# Shaping a nanobody against a bacterial cupin domain

The target is a bacterial (S)-ureidoglycine aminohydrolase cupin domain-containing protein: MHGKNLYSSNGGQVLSGIYEVTKGRFKVIYPFHEHATVLDGEVTISDEAGNSVTYGPGDSWFCHQGEVVTWDVKDHLRKTFFVVTVDRFVTVAAQPSEPSRYQIAG

The starting nanobody (VHH) is: EVQLVESGGGLVQAGGSLRLSCAASGFISIYDEFGWYRQAPGKQRVVVASIMFSGGTYYPDSVKGRFTISRDNAKNTVYLQMNSLKPEDTAVYYCAKIDGAGGGKYHWGQGTQVTVSS

Predicted structure:
């Protein structure tokens, strides 16, 4: 189970829940603003500038919508999340630097 | 590993409606996005709707107001309600999952044919 919603409003623009992931290294392109708190396990989060922080139980982080980070999970991670999606991000197809998710060759 | 199976395509007269379904199996994260894409013969595959796990949606102008994407998280199923169909909507429609935690990698279904007759 990768996620469980505990609250949802405004068509899902505001969402809260618990998320789990097993060992792995993941590039995350944030689709929303996220506040998260580790319940169990740990994750190391690195930004594009090479700064990194390791979060363990009771630690929290915040990532902004559009932010690109790498999650490194050595064993497992279980965390809370609270996320807010702004309308501009989901409707920003007109911006020239928008990732080409409409025509990405797989 | 994710599998996507589309259904609900078919032949419909102009002005009519169809509802497509995409059953997803495998692991789905809150960082993932689902979309419906279409490809007409000789043309590029293009997005017609997308929805994030959180519920945010996107539509290009060519279908805005006519197409509605929705999601049933309990069933891991994504829907496309297509109303006021036009002959130019004729295409193979593909469900896609975009891995937000996988660097934006796309996973595709096999596609379902939609044909809109005059």
């Amino acid at each position: 189970m990768h996620g469980k919603n505990l609250y949802s409003s405004n068509g899902g623009q505001v969402l809260s829940g618990i998320y789990e992931v097993t060992k792995g290294r993941f590039k995350v392109i944030y689709p929303f603003h996220e506040h998260a708190t580790v319940l169990d396990g740990e994750v190391t989060i690195s930004d594009e500038a090479g700064n990194s922080v390791t979060y363990g139980p009771g630690d929290s982080w915040f990532c902004h919508q559009g932010e690109v980070v790498t999650w490194d999970v050595k064993d497992h991670l279980r965390k809370t999340f609270f996320v807010v999606t702004v309308d501009r991000f989901v409707t920003v197809a007109a911006q020239p630097s928008e990732p080409s998710r409409y025509q990405i060759a797989g | 590993e994710v599998q996507l199976v589309e259904s609900g395509g078919g032949l419909v007269q102009a002005g009519g409606s169809l509802r497509l379904s995409c059953a997803a199996s495998g692991f789905i994260s809150i960082y993932d996005e689902f979309g419906w894409y279409r490809q007409a013969p000789g043309k590029q595959r293009v997005v017609v709707a997308s929805i994030m796990f959180s519920g945010g949606t996107y539509y290009p102008d060519s279908v805005k107001g006519r197409f509605t994407i929705s999601r049933d998280n309990a069933k891991n199923t994504v829907y496309l309600q297509m109303n006021s169909l036009k002959p130019e909507d004729t295409a193979v429609y593909y469900c896609a999952k975009i891995d937000g935690a996988g660097g934006g990698k796309y996973h595709w279904g096999q596609g379902t044919q939609v044909t809109v007759s005059s």

The site spans several target strands and neighboring loops, mixing hydrophobic and charged side chains. All structures here are predicted, and every binding outcome is computed from them rather than measured.

Numbering is sequential along each chain, without an antibody scheme. Mutations are always in the binder. Each design is compared with the parent sequence, the best so far, and its mutations carry forward only if predicted binding improves.

## The CDR loops and the target surface

Q: What do Y31I in CDR1 and G102F and Y106F in CDR3 do to the starting design, whose placement is too uncertain to assign contacts?

A: Predicted binding is reduced. This design cannot be placed reliably either, so contacts offer no explanation.

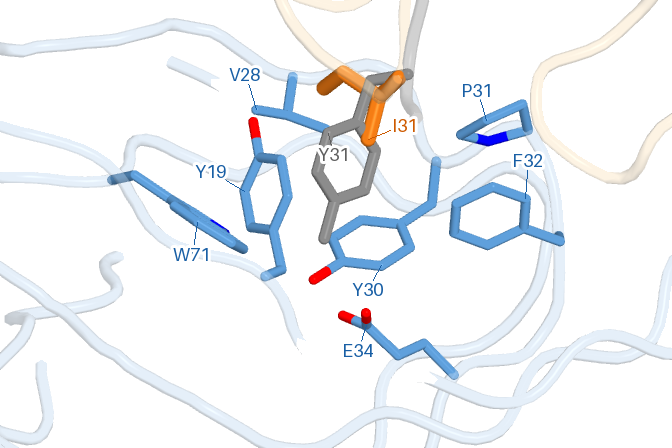
Y31I is shown near target Y19, F32, E34 and W71, with the old side chain gray, the new one orange and target residues blue. Dashes in these pictures mark polar contacts in a single prediction; the text follows the consensus of the predictions, so the two can differ.

Q: What about A101L alone, at a CDR3 alanine whose contacts are likewise unknown?

A: Predicted binding improves, and L101 is kept. It rests against target M1, F26, V28 and W71, suggesting that leucine reaches a hydrophobic patch that alanine is too short to fill.

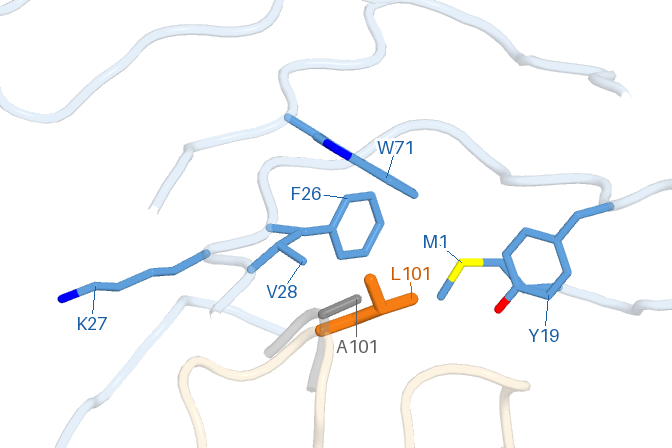
A101L appears with target M1, F26, V28 and W71.

Q: CDR2's G56 grazes target G11, while CDR3's G100 skims target K27, V28 and I29. What follows from G56S and G100Y?

A: Predicted binding is greatly improved, and both join the parent sequence. S56 meets target G12. Y100 lies against target I29 and P31 and hydrogen-bonds to I29, backbone to backbone. Binder M52 also gains target F32. The tyrosine ring plausibly buries nonpolar surface, though either mutation may contribute.

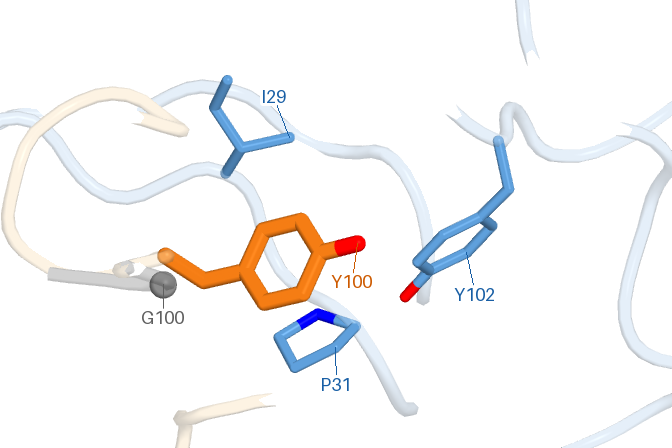
G100Y is drawn with target I29, P31 and Y102.

Q: CDR2's S54 hydrogen-bonds to target S8 and G12, Y100 covers target I29 and P31, and L101 contacts target V28 and W71. How do S54T, Y100G and L101A fare?

A: They greatly reduce predicted binding. The pose shifts, and T54 loses the bond to target S8. G100 and A101 retain their backbone hydrogen bonds but lose their packing, so backbone pairing alone seems insufficient.

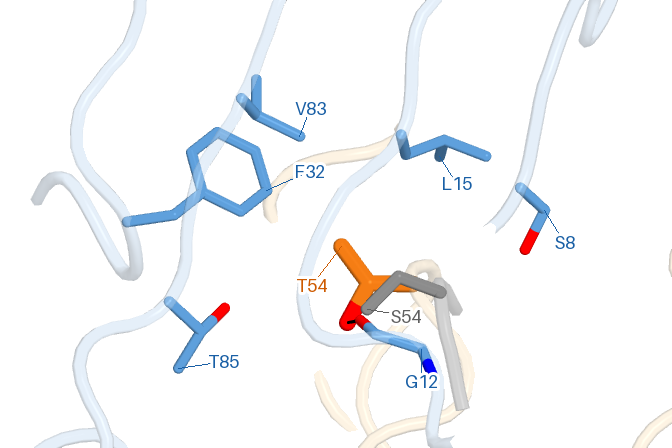
S54T is shown beside target S8, G12, L15 and F32.

Q: CDR2's Y58 brushes target R88. L101 pairs with the backbone of target K27, which G102 scarcely reaches. What happens with Y58F, L101V and G102Q?

A: Predicted binding is essentially unchanged, so the parent sequence stays. F58 contacts target R88 and V90, V101 still covers target V28 and W71, and Q102 takes over the backbone bond. Similar interactions probably give a similar result.

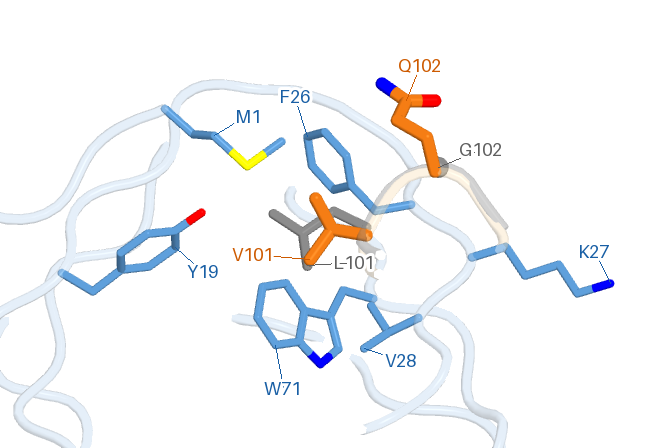
L101V and G102Q appear with target K27, V28 and W71.

## Around CDR1 and CDR2

Q: Y31 sits among target Y19, F32 and W71, hydrogen-bonding to target E34 and K79. CDR2's S50 bonds to target R88, and Y106 grazes target S100. What do Y31V, S50W and Y106W bring?

A: Predicted binding is reduced, and the nanobody adopts a different pose. V31 touches target L15, W50 target V90 and V92, and W106 target Q95 and S97. These contacts apparently cannot replace the lost hydrogen bonds and aromatic packing.

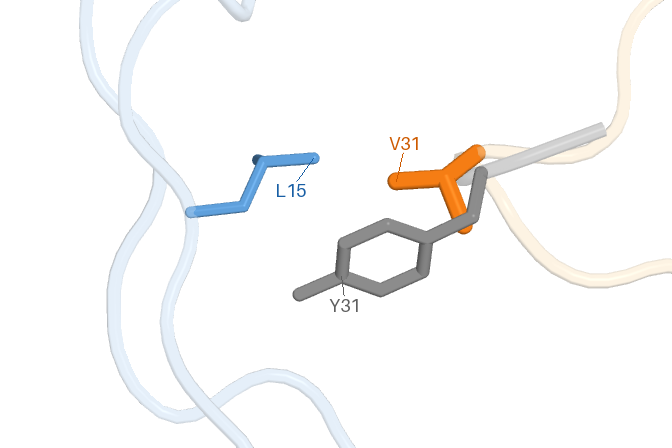
Y31V is shown near target L15, with the old binder laid onto the new pose.

Q: CDR1's F27 contacts target M1, Y31 bonds to target E34 and K79, and CDR3's G104 skims target I29 and R101. How about F27Y, Y31F and G104A?

A: The result is reduced predicted binding. F31 stays among the target's aromatic residues but has no hydroxyl for hydrogen bonding. That loss may matter, although the pose also shifts, loosening contacts at binder positions 27, 52 and 54.

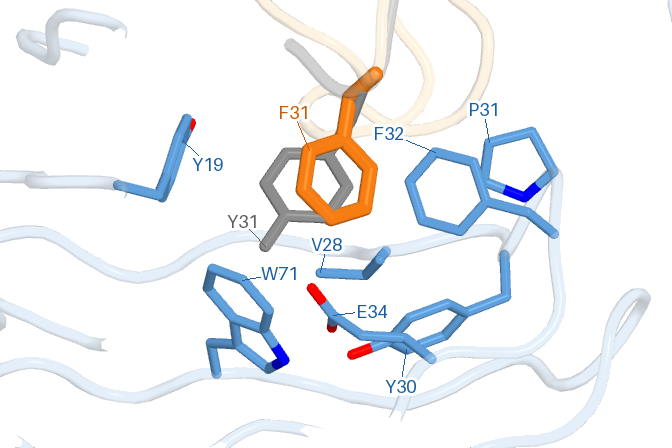
Y31F is drawn with target Y19, F32, E34 and W71.

Q: In CDR2, F53 rests on target L6 and S56 on target G12, while G104 lies at the edge of target I29. What comes of F53Y, S56D and G104D?

A: Predicted binding falls sharply. Y53 moves to target N5 and L15, D56 forms a salt bridge with target R88, and D104 meets target I29. The added contacts do not explain the drop, though placing a charge against isoleucine may be costly.

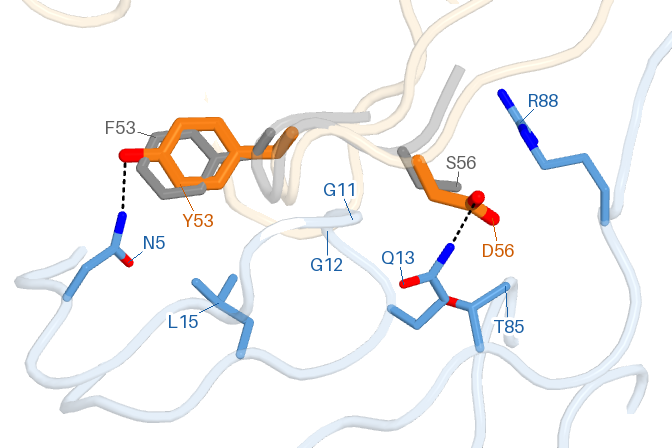
S56D and F53Y appear with target N5, Q13, L15 and R88.

Q: CDR1's I28 grazes target M1 and H2, CDR2's M52 contacts target P31, F32 and R88, and Y106 hardly reaches target S100. What is the effect of I28T, M52L and Y106F?

A: Predicted binding is improved, and all three carry forward. T28 has no consistent contact, L52 keeps target R88, and F106 settles against target T91, V92, A93 and S100. Dropping the hydroxyl may suit this partly nonpolar surface, but that effect is not isolated.

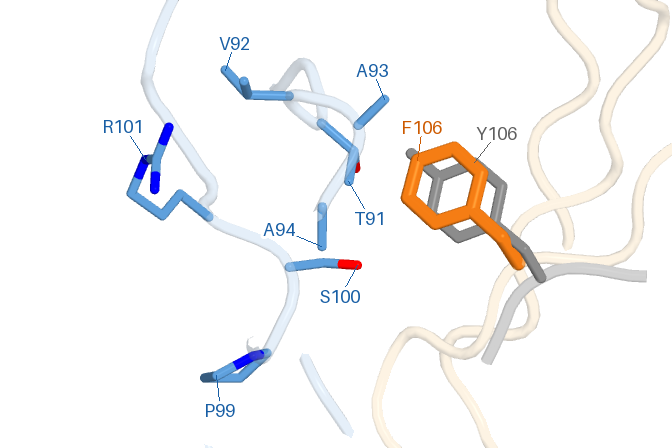
Y106F is shown with target T91, V92, A93 and S100.

## CDR3 along the target strand

Q: CDR2's T57 brushes target R88. Y100 now contacts target I29, P31, F89 and Y102 and hydrogen-bonds to target T91. Where do T57E and Y100L lead?

A: To greatly reduced predicted binding. L100 keeps the backbone pairing but loses target Y102 and T91. E57 gains nothing, and binder E33 loses its salt bridge to target R88. Both the missing tyrosine and the added charge could contribute.

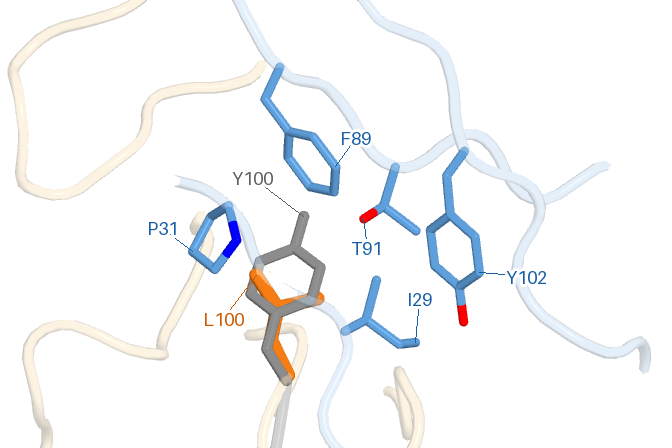
Y100L appears with target I29, P31, F89, T91 and Y102.

Q: G103 makes a backbone hydrogen bond with target K27. What does G103W do alone?

A: It reduces predicted binding. W103 keeps that bond and adds contacts with target K27, V68 and Y102, but binder S29 and I30 lose target Y19. Accommodating bulk in CDR3 may disturb CDR1.

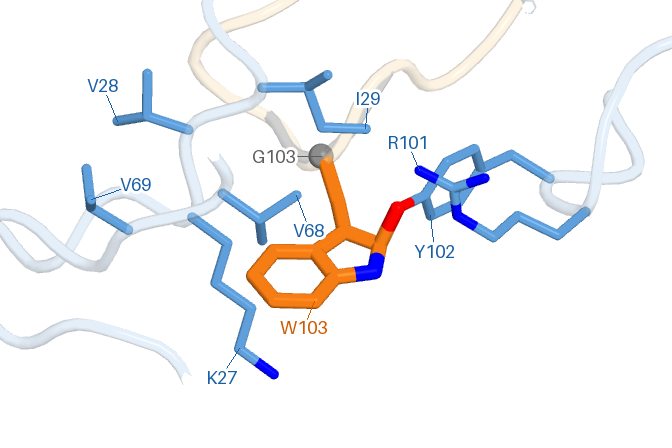
G103W is drawn with target K27, V68 and Y102.

Q: F27 now touches target H2, S29 touches target H2 and Y19, and G104 skims target I29. How do F27S, S29V and G104L compare?

A: Predicted binding is much reduced. S27 has no stable partner, V29 keeps the serine's neighbors, and L104 meets target I29 and T91. Binder I30 loses target Y19, so CDR1 may sit less well without the F27 ring.

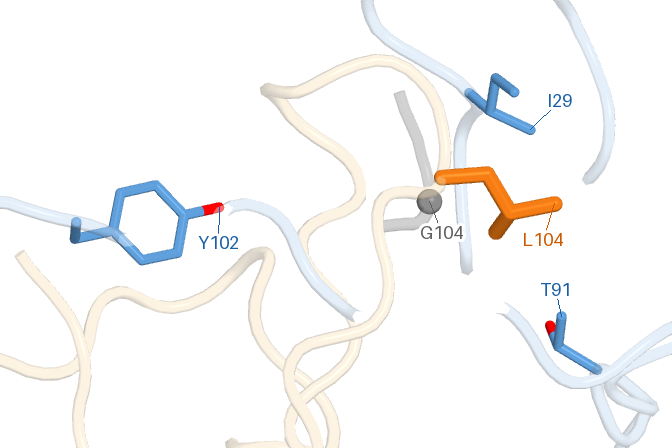
G104L is shown beside target I29, T91 and Y102.

## The target's aromatic and charged patches

Q: Y31 hydrogen-bonds to target E34 and K79, and Y100 to target T91, each with its ring against the target. What happens with Y31D and Y100W?

A: Predicted binding drops steeply, and no reliable pose emerges. Aspartate might be repelled by target E34, and tryptophan might be too large, but there are no contacts to check this against.

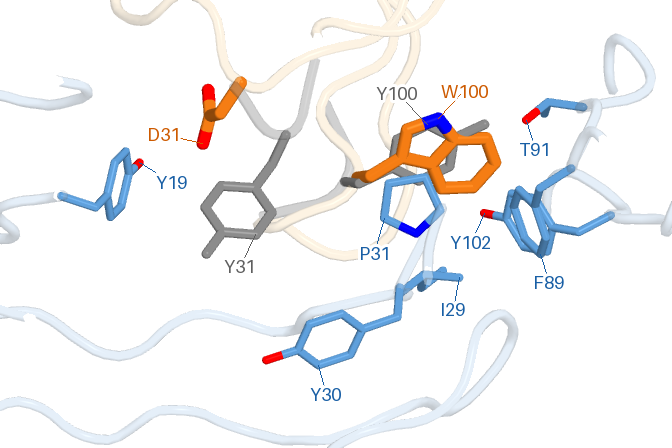
Y100W and Y31D are laid onto the earlier design's pose near target Y19, I29, P31 and T91.

Q: CDR1's E33 forms a salt bridge with target R88, and L52 leans on the same arginine. What about E33S with L52S?

A: Predicted binding is reduced. Neither serine holds a steady contact, the pose shifts, and binder I30 leaves target L15 and Y19. Serine is probably too short to engage the arginine from either position.

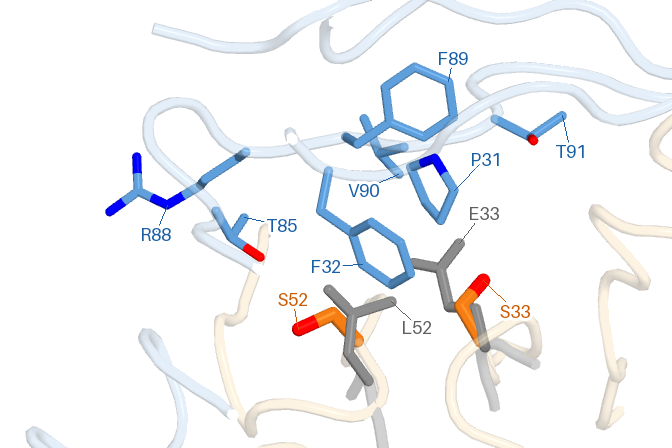
L52S and E33S appear with target F32, R88 and V90.

Q: CDR1's I30 nestles among target L6, L15, Y19 and F81, while S56 now only brushes target G12 and R88. What follows from I30Y and S56D?

A: A large reduction in predicted binding. Y30 hydrogen-bonds to target E34 and K79, while binder Y31 loses its packing against that glutamate, suggesting that the tyrosines compete. D56 makes little contact and may carry its own cost.

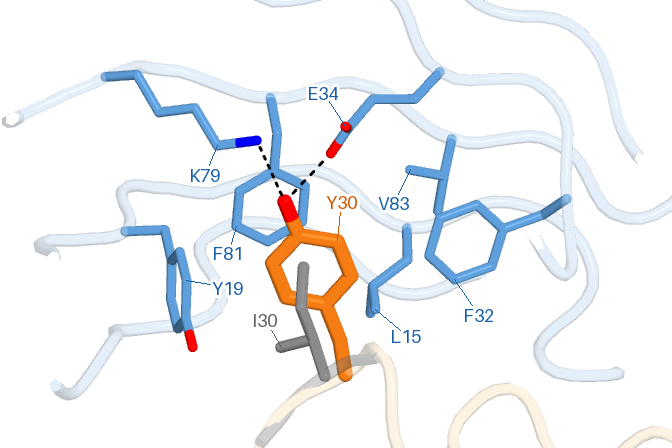
I30Y is drawn with target L15, Y19, E34, K79 and F81.

Q: With E33 paired to target R88 and G103 to the backbone of target K27, how do E33F and G103D fare?

A: Predicted binding is greatly reduced, and placement becomes uncertain. Phenylalanine cannot form the salt bridge, and aspartate may restrict CDR3, so either could be responsible.

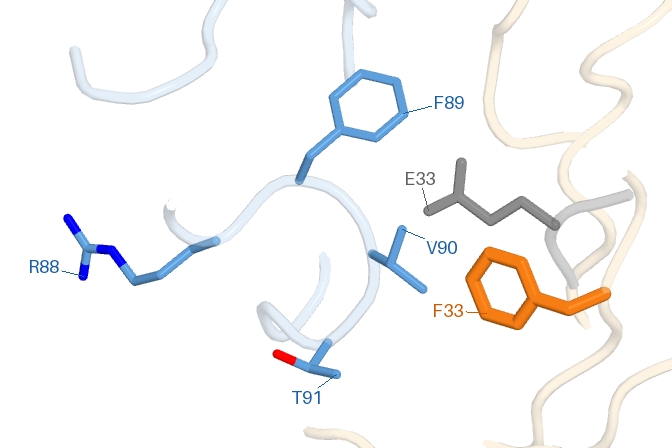
E33F is shown with target R88, F89, V90 and T91.

Q: Given those same contacts, and G104 lightly touching target I29, S100 and Y102, what do E33Y, G103A and G104P do?

A: They strongly reduce predicted binding, leaving no dependable pose. Plausible causes are the lost charge and the replacement of flexible glycines, particularly by rigid proline.

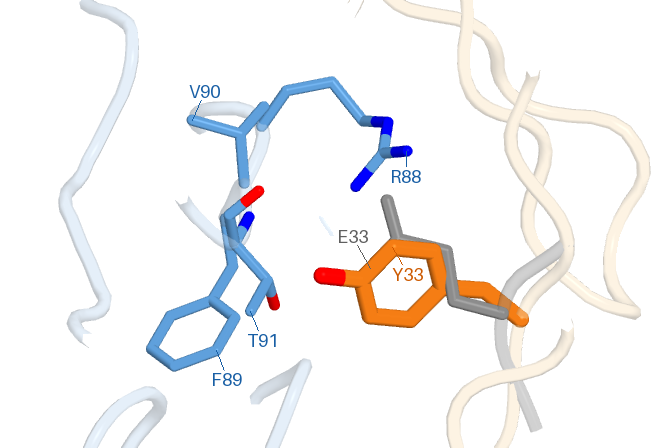
E33Y is laid onto the earlier design's pose beside target R88, F89, V90 and T91.

## The whole interface

The best design overall carries I28T, M52L, G56S, G100Y, A101L and Y106F: EVQLVESGGGLVQAGGSLRLSCAASGFTSIYDEFGWYRQAPGKQRVVVASILFSGSTYYPDSVKGRFTISRDNAKNTVYLQMNSLKPEDTAVYYCAKIDYLGGGKFHWGQGTQVTVSS

Its interface is confidently modelled, and its predicted binding is greatly improved over the start.

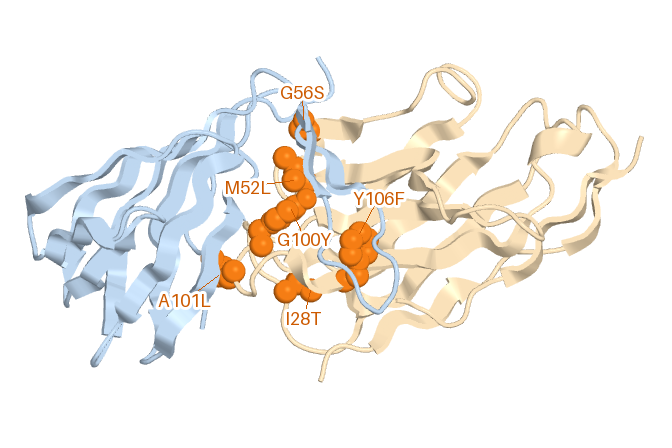
The final complex shows the target in pale blue, the binder in pale orange and side chains that differ from the start as orange spheres.

In CDR3, the predictions favor backbone pairing with target K27 and I29, supported by side-chain packing. That means tyrosine at binder position 100, an aliphatic residue such as leucine at 101 against target V28 and W71, and probably phenylalanine at 106.

In CDR1, they favor isoleucine at 30, a tyrosine at 31 whose hydroxyl can reach target E34 and K79, and glutamate at 33 opposite target R88. In CDR2, the favored design uses serines at 50 and 54 for hydrogen bonds and leucine at 52 against the arginine.

The predictions disfavor tryptophan at binder position 103. Less certainly, because these mutations come in combinations, they argue against replacing G104, placing acidic residues at 56 or 57, or giving up Y31, E33 or Y100. Added contacts seem to offer little when they unsettle those already in place.